# Refining a Nanobody Against an HPr-Family Phosphocarrier Protein

## The target and its site

The target is a bacterial phosphocarrier protein of the HPr family, whose best-known members relay phosphoryl groups during sugar uptake. The chain modelled here may be one domain of a longer protein.

Target sequence: MNRLFKNVVIINDLGLHARAAAMVSKIVQNAAAGVWMMKDGERIDAASVLDILTLAGSKGSKIRIEIEDPSDSDILDELASLIENGFGE

The binder is a nanobody, a single antibody domain that reaches its target mainly through three loops, CDR1, CDR2 and CDR3.

Starting nanobody: QVQLQESGGGLVQAGGSLRLSCAASGRTFSISSMGWFRQAPGTEREFVAAINWDFGNAYYADSVKGRFTISIDKAKNTVYLQMNSLKPEDTAVYYCAASDPSGKRKPVEYWGQGTQVTVSS

Co-folded model of the target and the binder:
């Protein structure tokens, strides 16, 4: 099943800090179309480190990852795995 | 193109306050967020604070949380950094940054030239 979104929860103590935001941005740069992250109804462009940081995702935060193009389903899965694994932290 | 100009840096005693400003000019309508970074001699540039242009949400590095406040004035295309309870460790060149994700797979990041903040003991 090719999903256009996944819901994940931040599990690492430092949350969406600068290193985590950079890791997200790096993965997103390989996407064919837009990739978005949402928290509490606020939506940002996941290609932008600054935008990701402004989500202020702390441990326990519920994040929705969205892709615009189904061909980016591998990008969606990689991002979800990165977050679910706590950014390797 | 976007140009960023920082101001407000200077020399201050530990425990003091400074307010930095960063004015954006040019094609600013697509800026999604702005923020501040800093770099002390012999170190990597580090994140200080960011603010989302649309929502106004702010995020801070742990080292400045509770002491620094980022804010925006959309009418002036300006971001501010109010720095209180300054410590010698806050001494650095402070750089304003802006993100423009429009039309690109890799967002365009703009940087100012930097403003020196020196906190003496």
């Amino acid at each position: 099943m090719n999903r256009l979104f996944k819901n994940v929860v931040i599990i690492n103590d430092l949350g969406l800090h600068a290193r985590a935001a950079a890791m997200v941005s790096k993965i997103v740069q390989n996407a064919a179309a837009g990739v978005w992250m949402m928290k509490d109804g606020e939506r940002i462009d996941a290609a932008s480190v600054l935008d990701i940081l402004t989500l202020a995702g702390s441990k326990g935060s519920k994040i929705r990852i969205e892709i615009e193009d189904p061909s980016d389903s591998d990008i969606l899965d990689e991002l979800a795995s990165l977050i679910e694994n706590g950014f390797g932290e | 193109q976007v140009q960023l100009q920082e101001s407000g840096g200077g020399l201050v005693q530990a425990g003091g306050s400074l307010r930095l400003s960063c004015a954006a000019s040019g094609r600013t309508f697509s800026i999604s967020s702005m923020g501040w970074f800093r770099q002390a001699p012999g170190t990597e540039r580090e994140f200080v604070a960011a603010i989302n242009w649309d929502f106004g949400n702010a995020y801070y590095a742990d080292s400045v949380k509770g002491r620094f406040t980022i804010s925006i004035d959309k009418a002036k295309n300006t971001v501010y950094l109010q720095m209180n309870s300054l410590k010698p460790e806050d001494t650095a060149v402070y750089y304003c940054a802006a993100s423009d994700p429009s039309g690109k797979r890799k967002p365009v990041e703009y940087w100012g030239q930097g403003t020196q903040v020196t906190v003496s003991s």

Residues are numbered sequentially along each chain, not by an antibody scheme. All structures here are computed models, and whether an edit strengthens, weakens or leaves binding alone was also judged by computation, not by experiment.

The site on the target mixes greasy and charged surface. Target residues V49, L50, D51, L53 and T54 lie on a helix, with H17 and A56 in nearby loops. Beside them runs a strand bearing E42, R43, I44 and D45, and beyond lie W36, E68 and a small-residue stretch around A31 to G34. In the starting model, CDR1 of the binder meets L50 and D51, CDR2 spans E42, R43, T54 and L53, and CDR3 covers D45, A47, S48 and Q29. The starting nanobody is the first current lead.

## S32H

The first mutant replaces a small CDR1 serine with histidine. The edit is expected to reduce affinity sharply, so the starting design remains the current lead. In that lead, the binder's S32 hydrogen-bonds to the target's D51. With H32, the model finds no placement it can trust, so no new contacts can be read. Histidine's larger ring probably crowds a spot that suits serine.

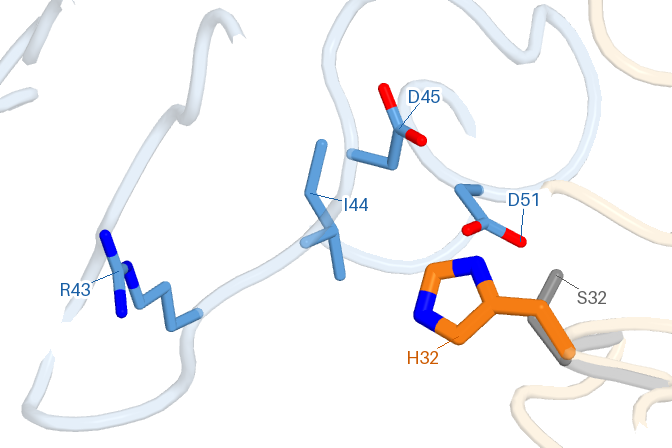
S32H laid onto the earlier design's pose, with the old side chain gray, the new one orange and target residues R43, I44, D45 and D51 blue. In every panel, a dashed line is a polar contact in that particular model; the text goes by what most predictions agree on, which may be fewer bonds.

## N57F

N57 sits in CDR2, and this mutant gives it a phenylalanine side chain. Affinity is again expected to fall by a large margin, and the current lead does not change. N57 offers a hydrogen bond to the target's acidic E42. Phenylalanine cannot replace that bond, and losing a polar partner for E42 is a likely part of the problem. The modelled complex no longer holds together convincingly.

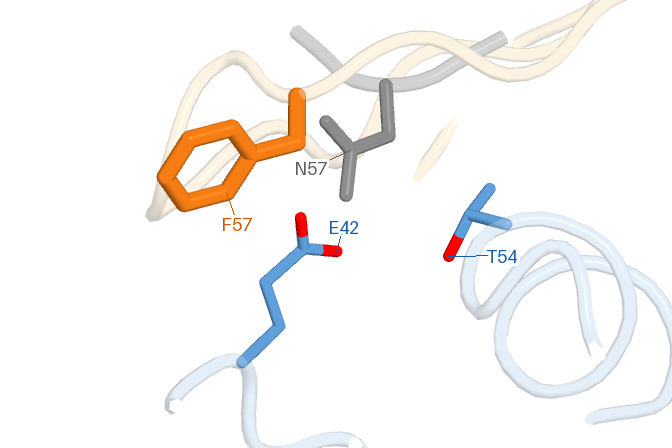
N57F, drawn with target residues E42 and T54.

## F55L + Y59V

Two CDR2 aromatics are trimmed together here. The pair is expected to reduce affinity, and the starting design is kept. F55 rests against the target's E42 and R43, while L55 reaches only E42. Y59 covers H17, L53 and A56, while V59 keeps only L53. The smaller side chains presumably cover less of the target, but the two edits came together, so their shares cannot be separated.

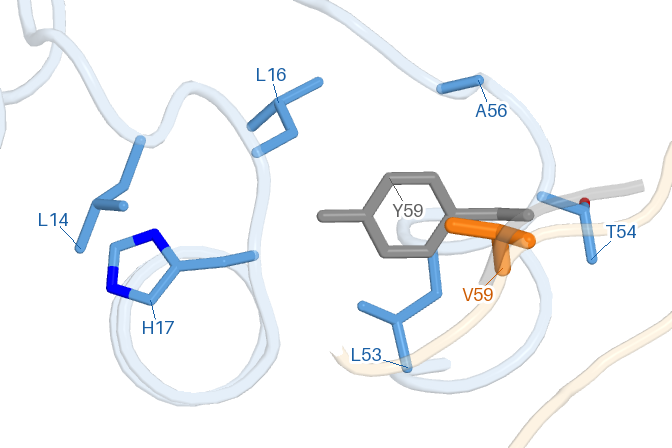
The Y59V edit, drawn with target residues L14, L16, H17, L53, T54 and A56.

## F55Y

This mutant changes F55 alone, keeping the aromatic ring and adding a hydroxyl. It is expected to enhance affinity and becomes the current lead. Y55 still packs against the target's E42. It no longer packs on R43, but its side chain now hydrogen-bonds to that residue's backbone. A polar group probably suits this charged stretch of strand better than a purely greasy one.

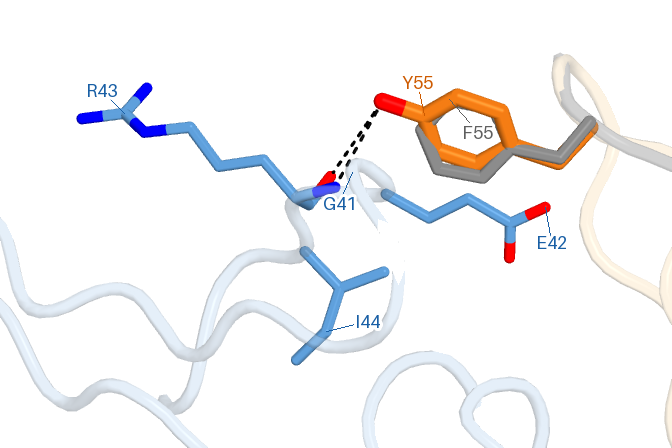
F55Y, drawn with target residues G41, E42, R43 and I44.

## N52I + Y55N

The next mutant alters two CDR2 positions in the new lead. Together the edits are expected to cost a great deal of affinity, and the F55Y design stays in front. N52 both packs on the target's T54 and hydrogen-bonds to it; I52 keeps only the packing, as a side chain without polar groups must. N55 makes no lasting contact. The whole pose also shifts, and S32, S33 and N57 lose contacts with D51 and E42. The damage cannot be assigned to either edit.

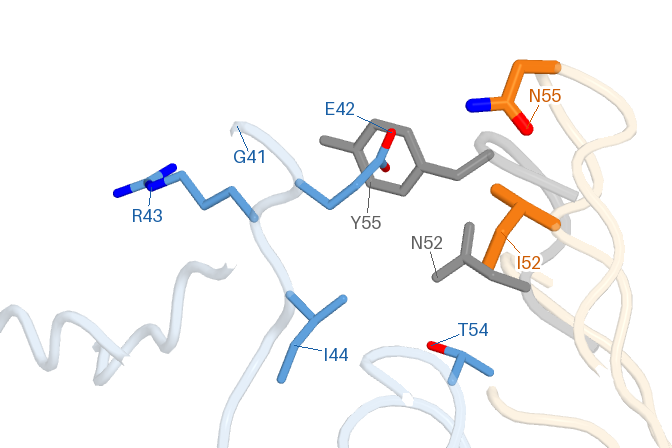
N52I and Y55N, drawn with target residues G41, E42, R43, I44 and T54.

## G35W

G35 lies in CDR1, close to the target's L50 but scarcely in contact with it. Giving it a tryptophan side chain is expected to reduce affinity severely, and the lead is unchanged. No trustworthy arrangement of the complex emerges. Glycine has no side chain, so the likeliest trouble is sheer bulk where the lead has none.

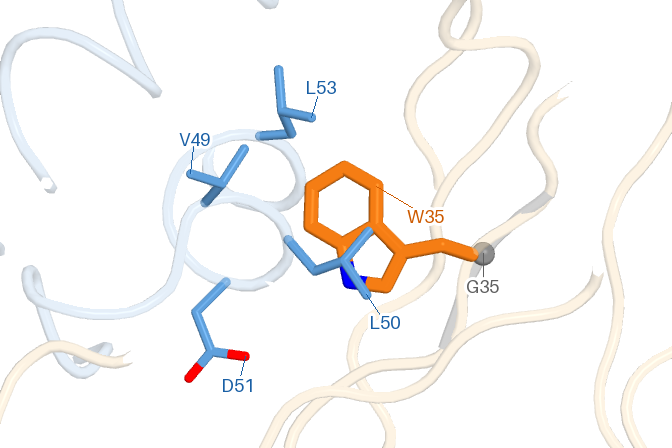
G35W laid onto the earlier design's pose, with target residues V49, L50, D51 and L53.

## G35K

The same glycine now becomes lysine, which is long and positively charged. This too is expected to reduce affinity by a wide margin, leaving the current lead in place. The nearby D51 is acidic, yet the added charge brings no dependable pose. Since a greasy aromatic and a charged chain fare alike here, size is a better guess than charge as the cause.

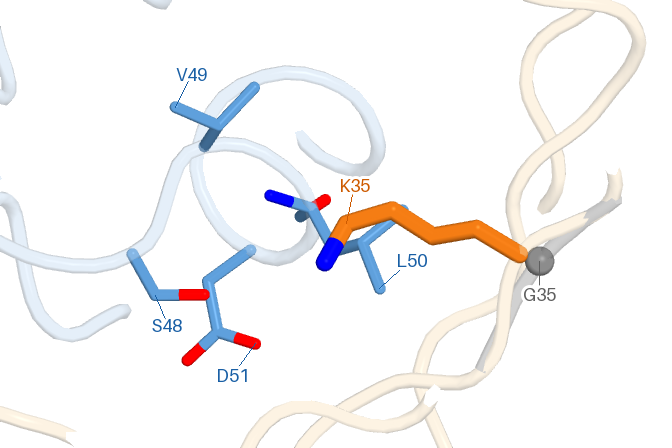
G35K laid onto the earlier design's pose, with target residues S48, V49, L50 and D51.

## K104N

Attention moves to CDR3, where K104 is exchanged for asparagine. Affinity is expected to stay about the same, and the lead is retained. K104 only grazes the target's D45, and N104 makes no steady contact at all. With so little contact to lose, a flat result is unsurprising.

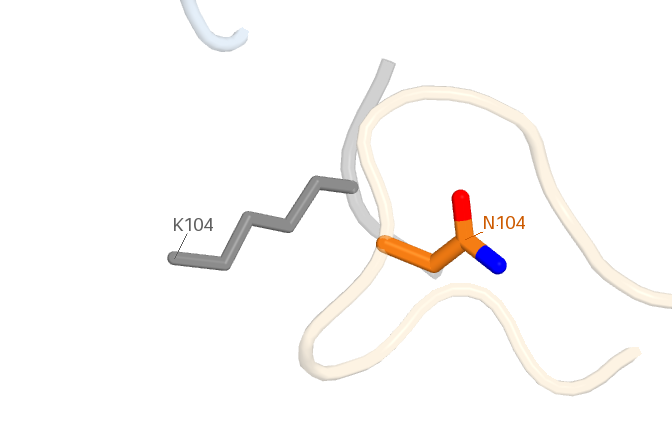
K104N, where no target residue is close enough to be drawn.

## R105Q

The neighbouring CDR3 arginine becomes glutamine, which is shorter and uncharged. The edit is expected to leave affinity essentially unchanged, so it is not carried forward. R105 packs on the target's A32. Q105 lies against A31 and A33 instead, and its side chain hydrogen-bonds to the backbone of A33, while Y55 regains packing on R43. These apparent gains do not translate into a predicted improvement, and the contacts do not say why.

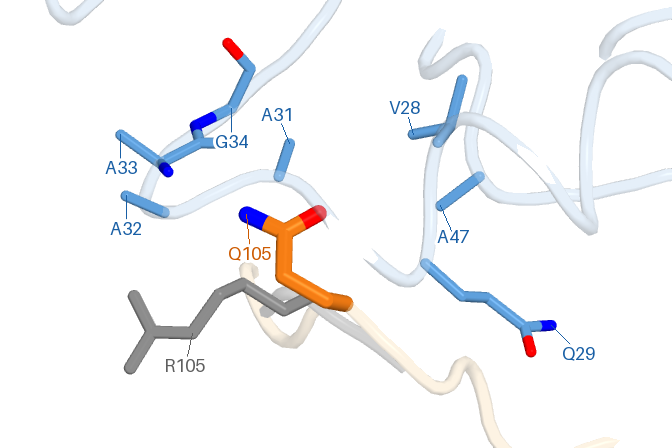
R105Q, drawn with target residues V28, Q29, A31, A32, A33, G34 and A47.

## A58T + P101R

This mutant joins a CDR2 edit to one in CDR3. The combination is expected to enhance affinity, and both edits enter the current lead alongside F55Y. The contacts offer little explanation. T58 just brushes the target's A56, which A58 did not steadily touch, while R101 gives up the packing of P101 on D45 without settling on a partner. Arginine's positive charge may suit this acidic neighbourhood, but the model shows no direct proof, and the benefit cannot be divided between the edits.

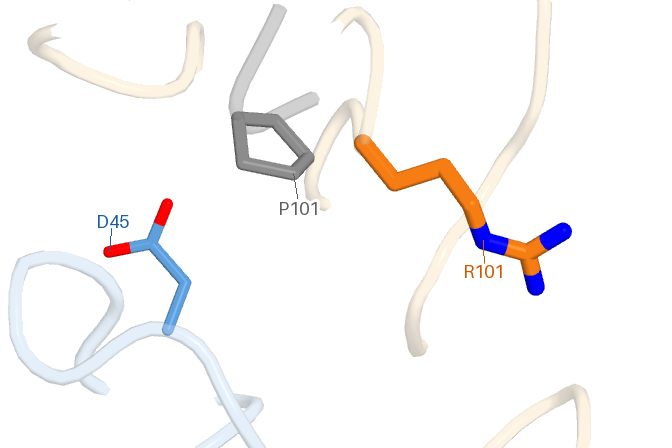
The P101R edit, drawn with target residue D45.

## P107A

In CDR3, P107 packs on the target's D45, A47 and S48. Replacing it with alanine is expected to enhance affinity, and the edit joins the lead. A107 packs only on D45, but its own backbone now hydrogen-bonds to that residue. Other binder residues shift too: R101 forms a salt bridge with E68, K106 hydrogen-bonds to the backbone of V28, and N57 to that of T54. In exchange, S33 loses a bond to the backbone of D51, and S99 its packing on L50. Alanine's smaller size may let the loop settle more closely.

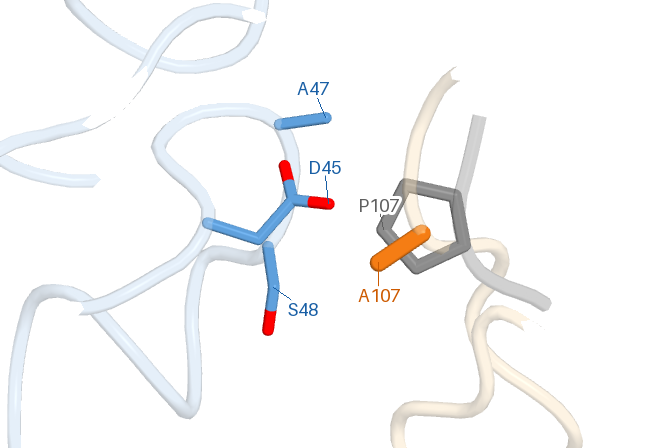
P107A, drawn with target residues D45, A47 and S48.

## R101H

R101 is now changed to histidine within the new lead. The mutant is expected to reduce affinity, so arginine stays. R101 packs on the target's W36 and forms salt bridges with D45 and E68. H101 keeps the W36 contact and hydrogen-bonds to D45, but it loses E68. Histidine is shorter and carries less positive charge on average, which plausibly makes it a poorer match for two acids.

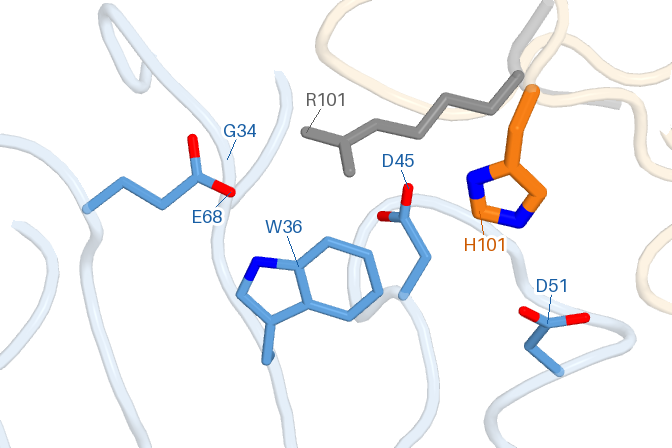
R101H, drawn with target residues G34, W36, D45, D51 and E68.

## S99L

S99, in CDR3, hydrogen-bonds to the target's S48. Substituting leucine is expected to reduce affinity drastically, and the lead stands. The model cannot place this mutant with any assurance. Although L50 is a greasy neighbour, leucine's extra bulk is probably too much for the space.

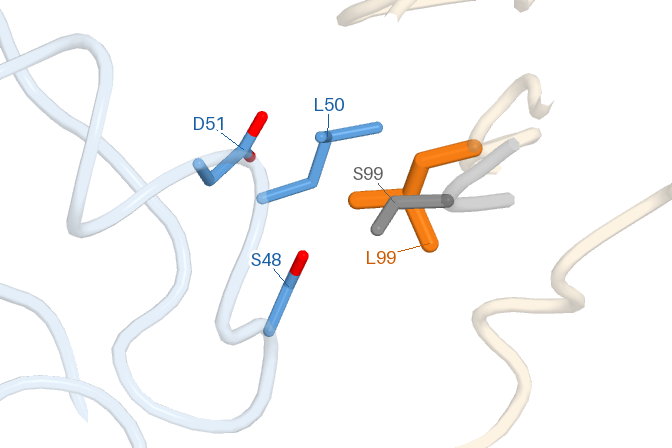
S99L, drawn with target residues S48, L50 and D51.

## S99A

Here the same serine becomes alanine, which is small but cannot hydrogen-bond through its side chain. Affinity is expected to hold about level, and the lead keeps its serine. A99 lightly touches S48, L50 and D51. S33 regains a bond to the backbone of D51 and E109 packs on S48, while N57 loses its bond to the backbone of T54. The side-chain bond to S48 therefore seems dispensable, and small size seems to matter more.

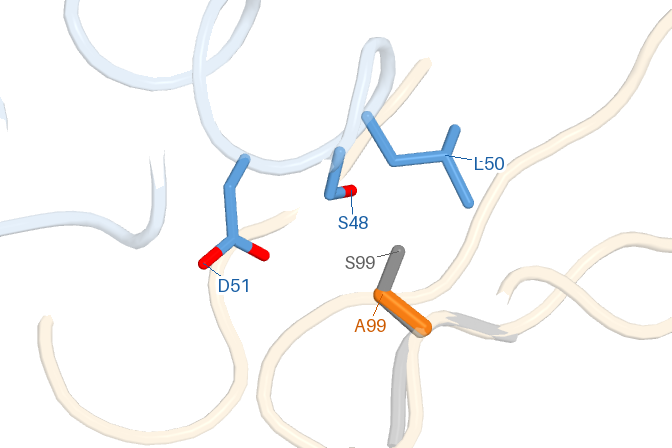
S99A, drawn with target residues S48, L50 and D51.

## N57Y + S99A

This mutant adds a CDR2 edit to the alanine just described. The pair is expected to reduce affinity, and neither edit is kept. N57 packs on the target's T54 and hydrogen-bonds to its backbone and to E42; Y57 only packs on E42. N52 picks up a bond to E42, evidently without making up the difference. Because S99A alone is roughly neutral, the loss probably traces to N57Y, whose larger side chain forfeits those polar contacts.

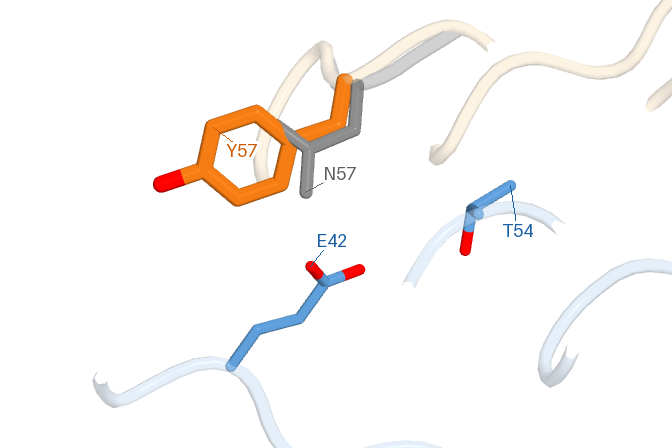
The N57Y edit, drawn with target residues E42 and T54.

## Y55S

The tyrosine at position 55 is cut back to serine. Affinity is expected to remain about the same, and the lead is not replaced. S55 hardly reaches E42 and loses the bond to the backbone of R43. N57 also drops its bonds to E42 and T54, and K106 its packing on A33. Why so many lost contacts cost so little is not clear from the model.

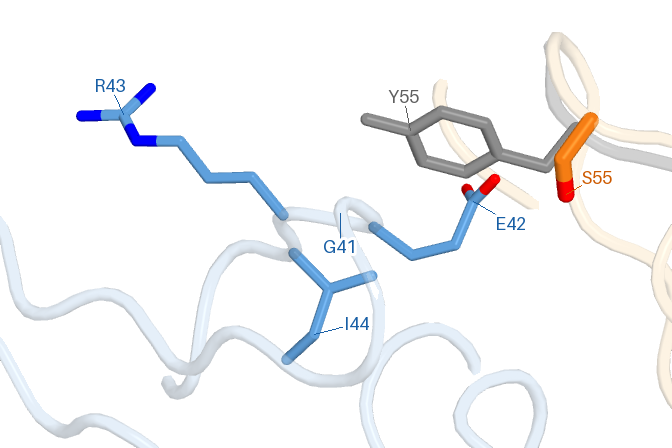
Y55S, drawn with target residues G41, E42, R43 and I44.

## S33L

The last mutant puts leucine at S33 in CDR1. It is expected to reduce affinity heavily, so the lead is unchanged. S33 packs on the target's L50 and D51 and hydrogen-bonds to D51. Leucine is larger and cannot make that bond, and no reliable pose survives.

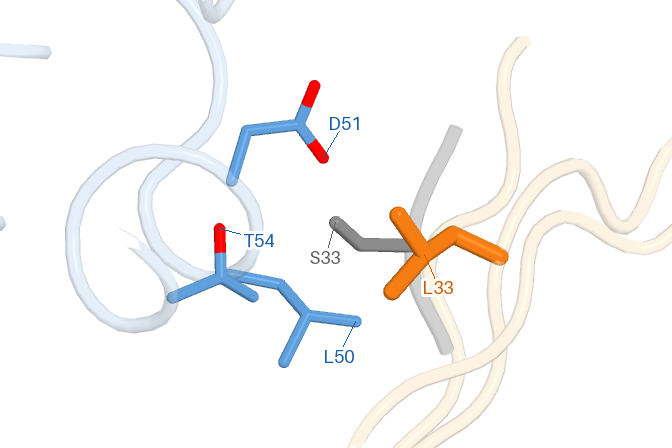
S33L, drawn with target residues L50, D51 and T54.

## The final design

The overall best design carries F55Y + A58T + P101R + P107A, and its predicted affinity is far better than that of the starting nanobody.

Final nanobody: QVQLQESGGGLVQAGGSLRLSCAASGRTFSISSMGWFRQAPGTEREFVAAINWDYGNTYYADSVKGRFTISIDKAKNTVYLQMNSLKPEDTAVYYCAASDRSGKRKAVEYWGQGTQVTVSS

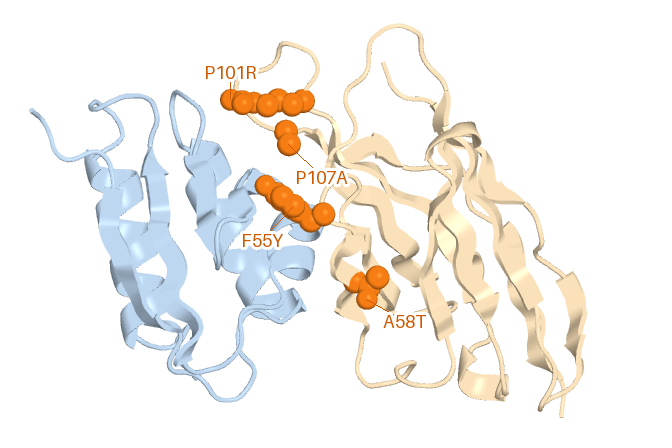
The whole final complex, with the target pale blue, the binder pale orange and the side chains that differ from the start as orange spheres.

## What this target wants from a binder

Against the helix around L50 and D51, the predictions favor small binder residues. S32 and S33 supply polar contacts to D51, G35 tolerates neither tryptophan nor lysine, and position 99 accepts serine or alanine but not leucine.

Along E42 and T54, they favor a compact polar residue at position 57, where asparagine outdoes phenylalanine and, probably, tyrosine. Position 55 is less clear: tyrosine improves on phenylalanine in the starting design, yet serine does about as well in the later lead. Y59 covers H17, L53 and A56 and seems worth keeping, though it was trimmed only together with F55.

Near D45 and E68, a long, positively charged side chain is favored at position 101, where arginine outperforms histidine. Its original gain over proline remains shared with A58T. Alanine is preferred to proline at position 107, while positions 104 and 105 tolerate change. What the predictions most consistently warn against is bulk in the tight CDR1 and S99 positions, and the loss of polar or charged partners facing the target's acids.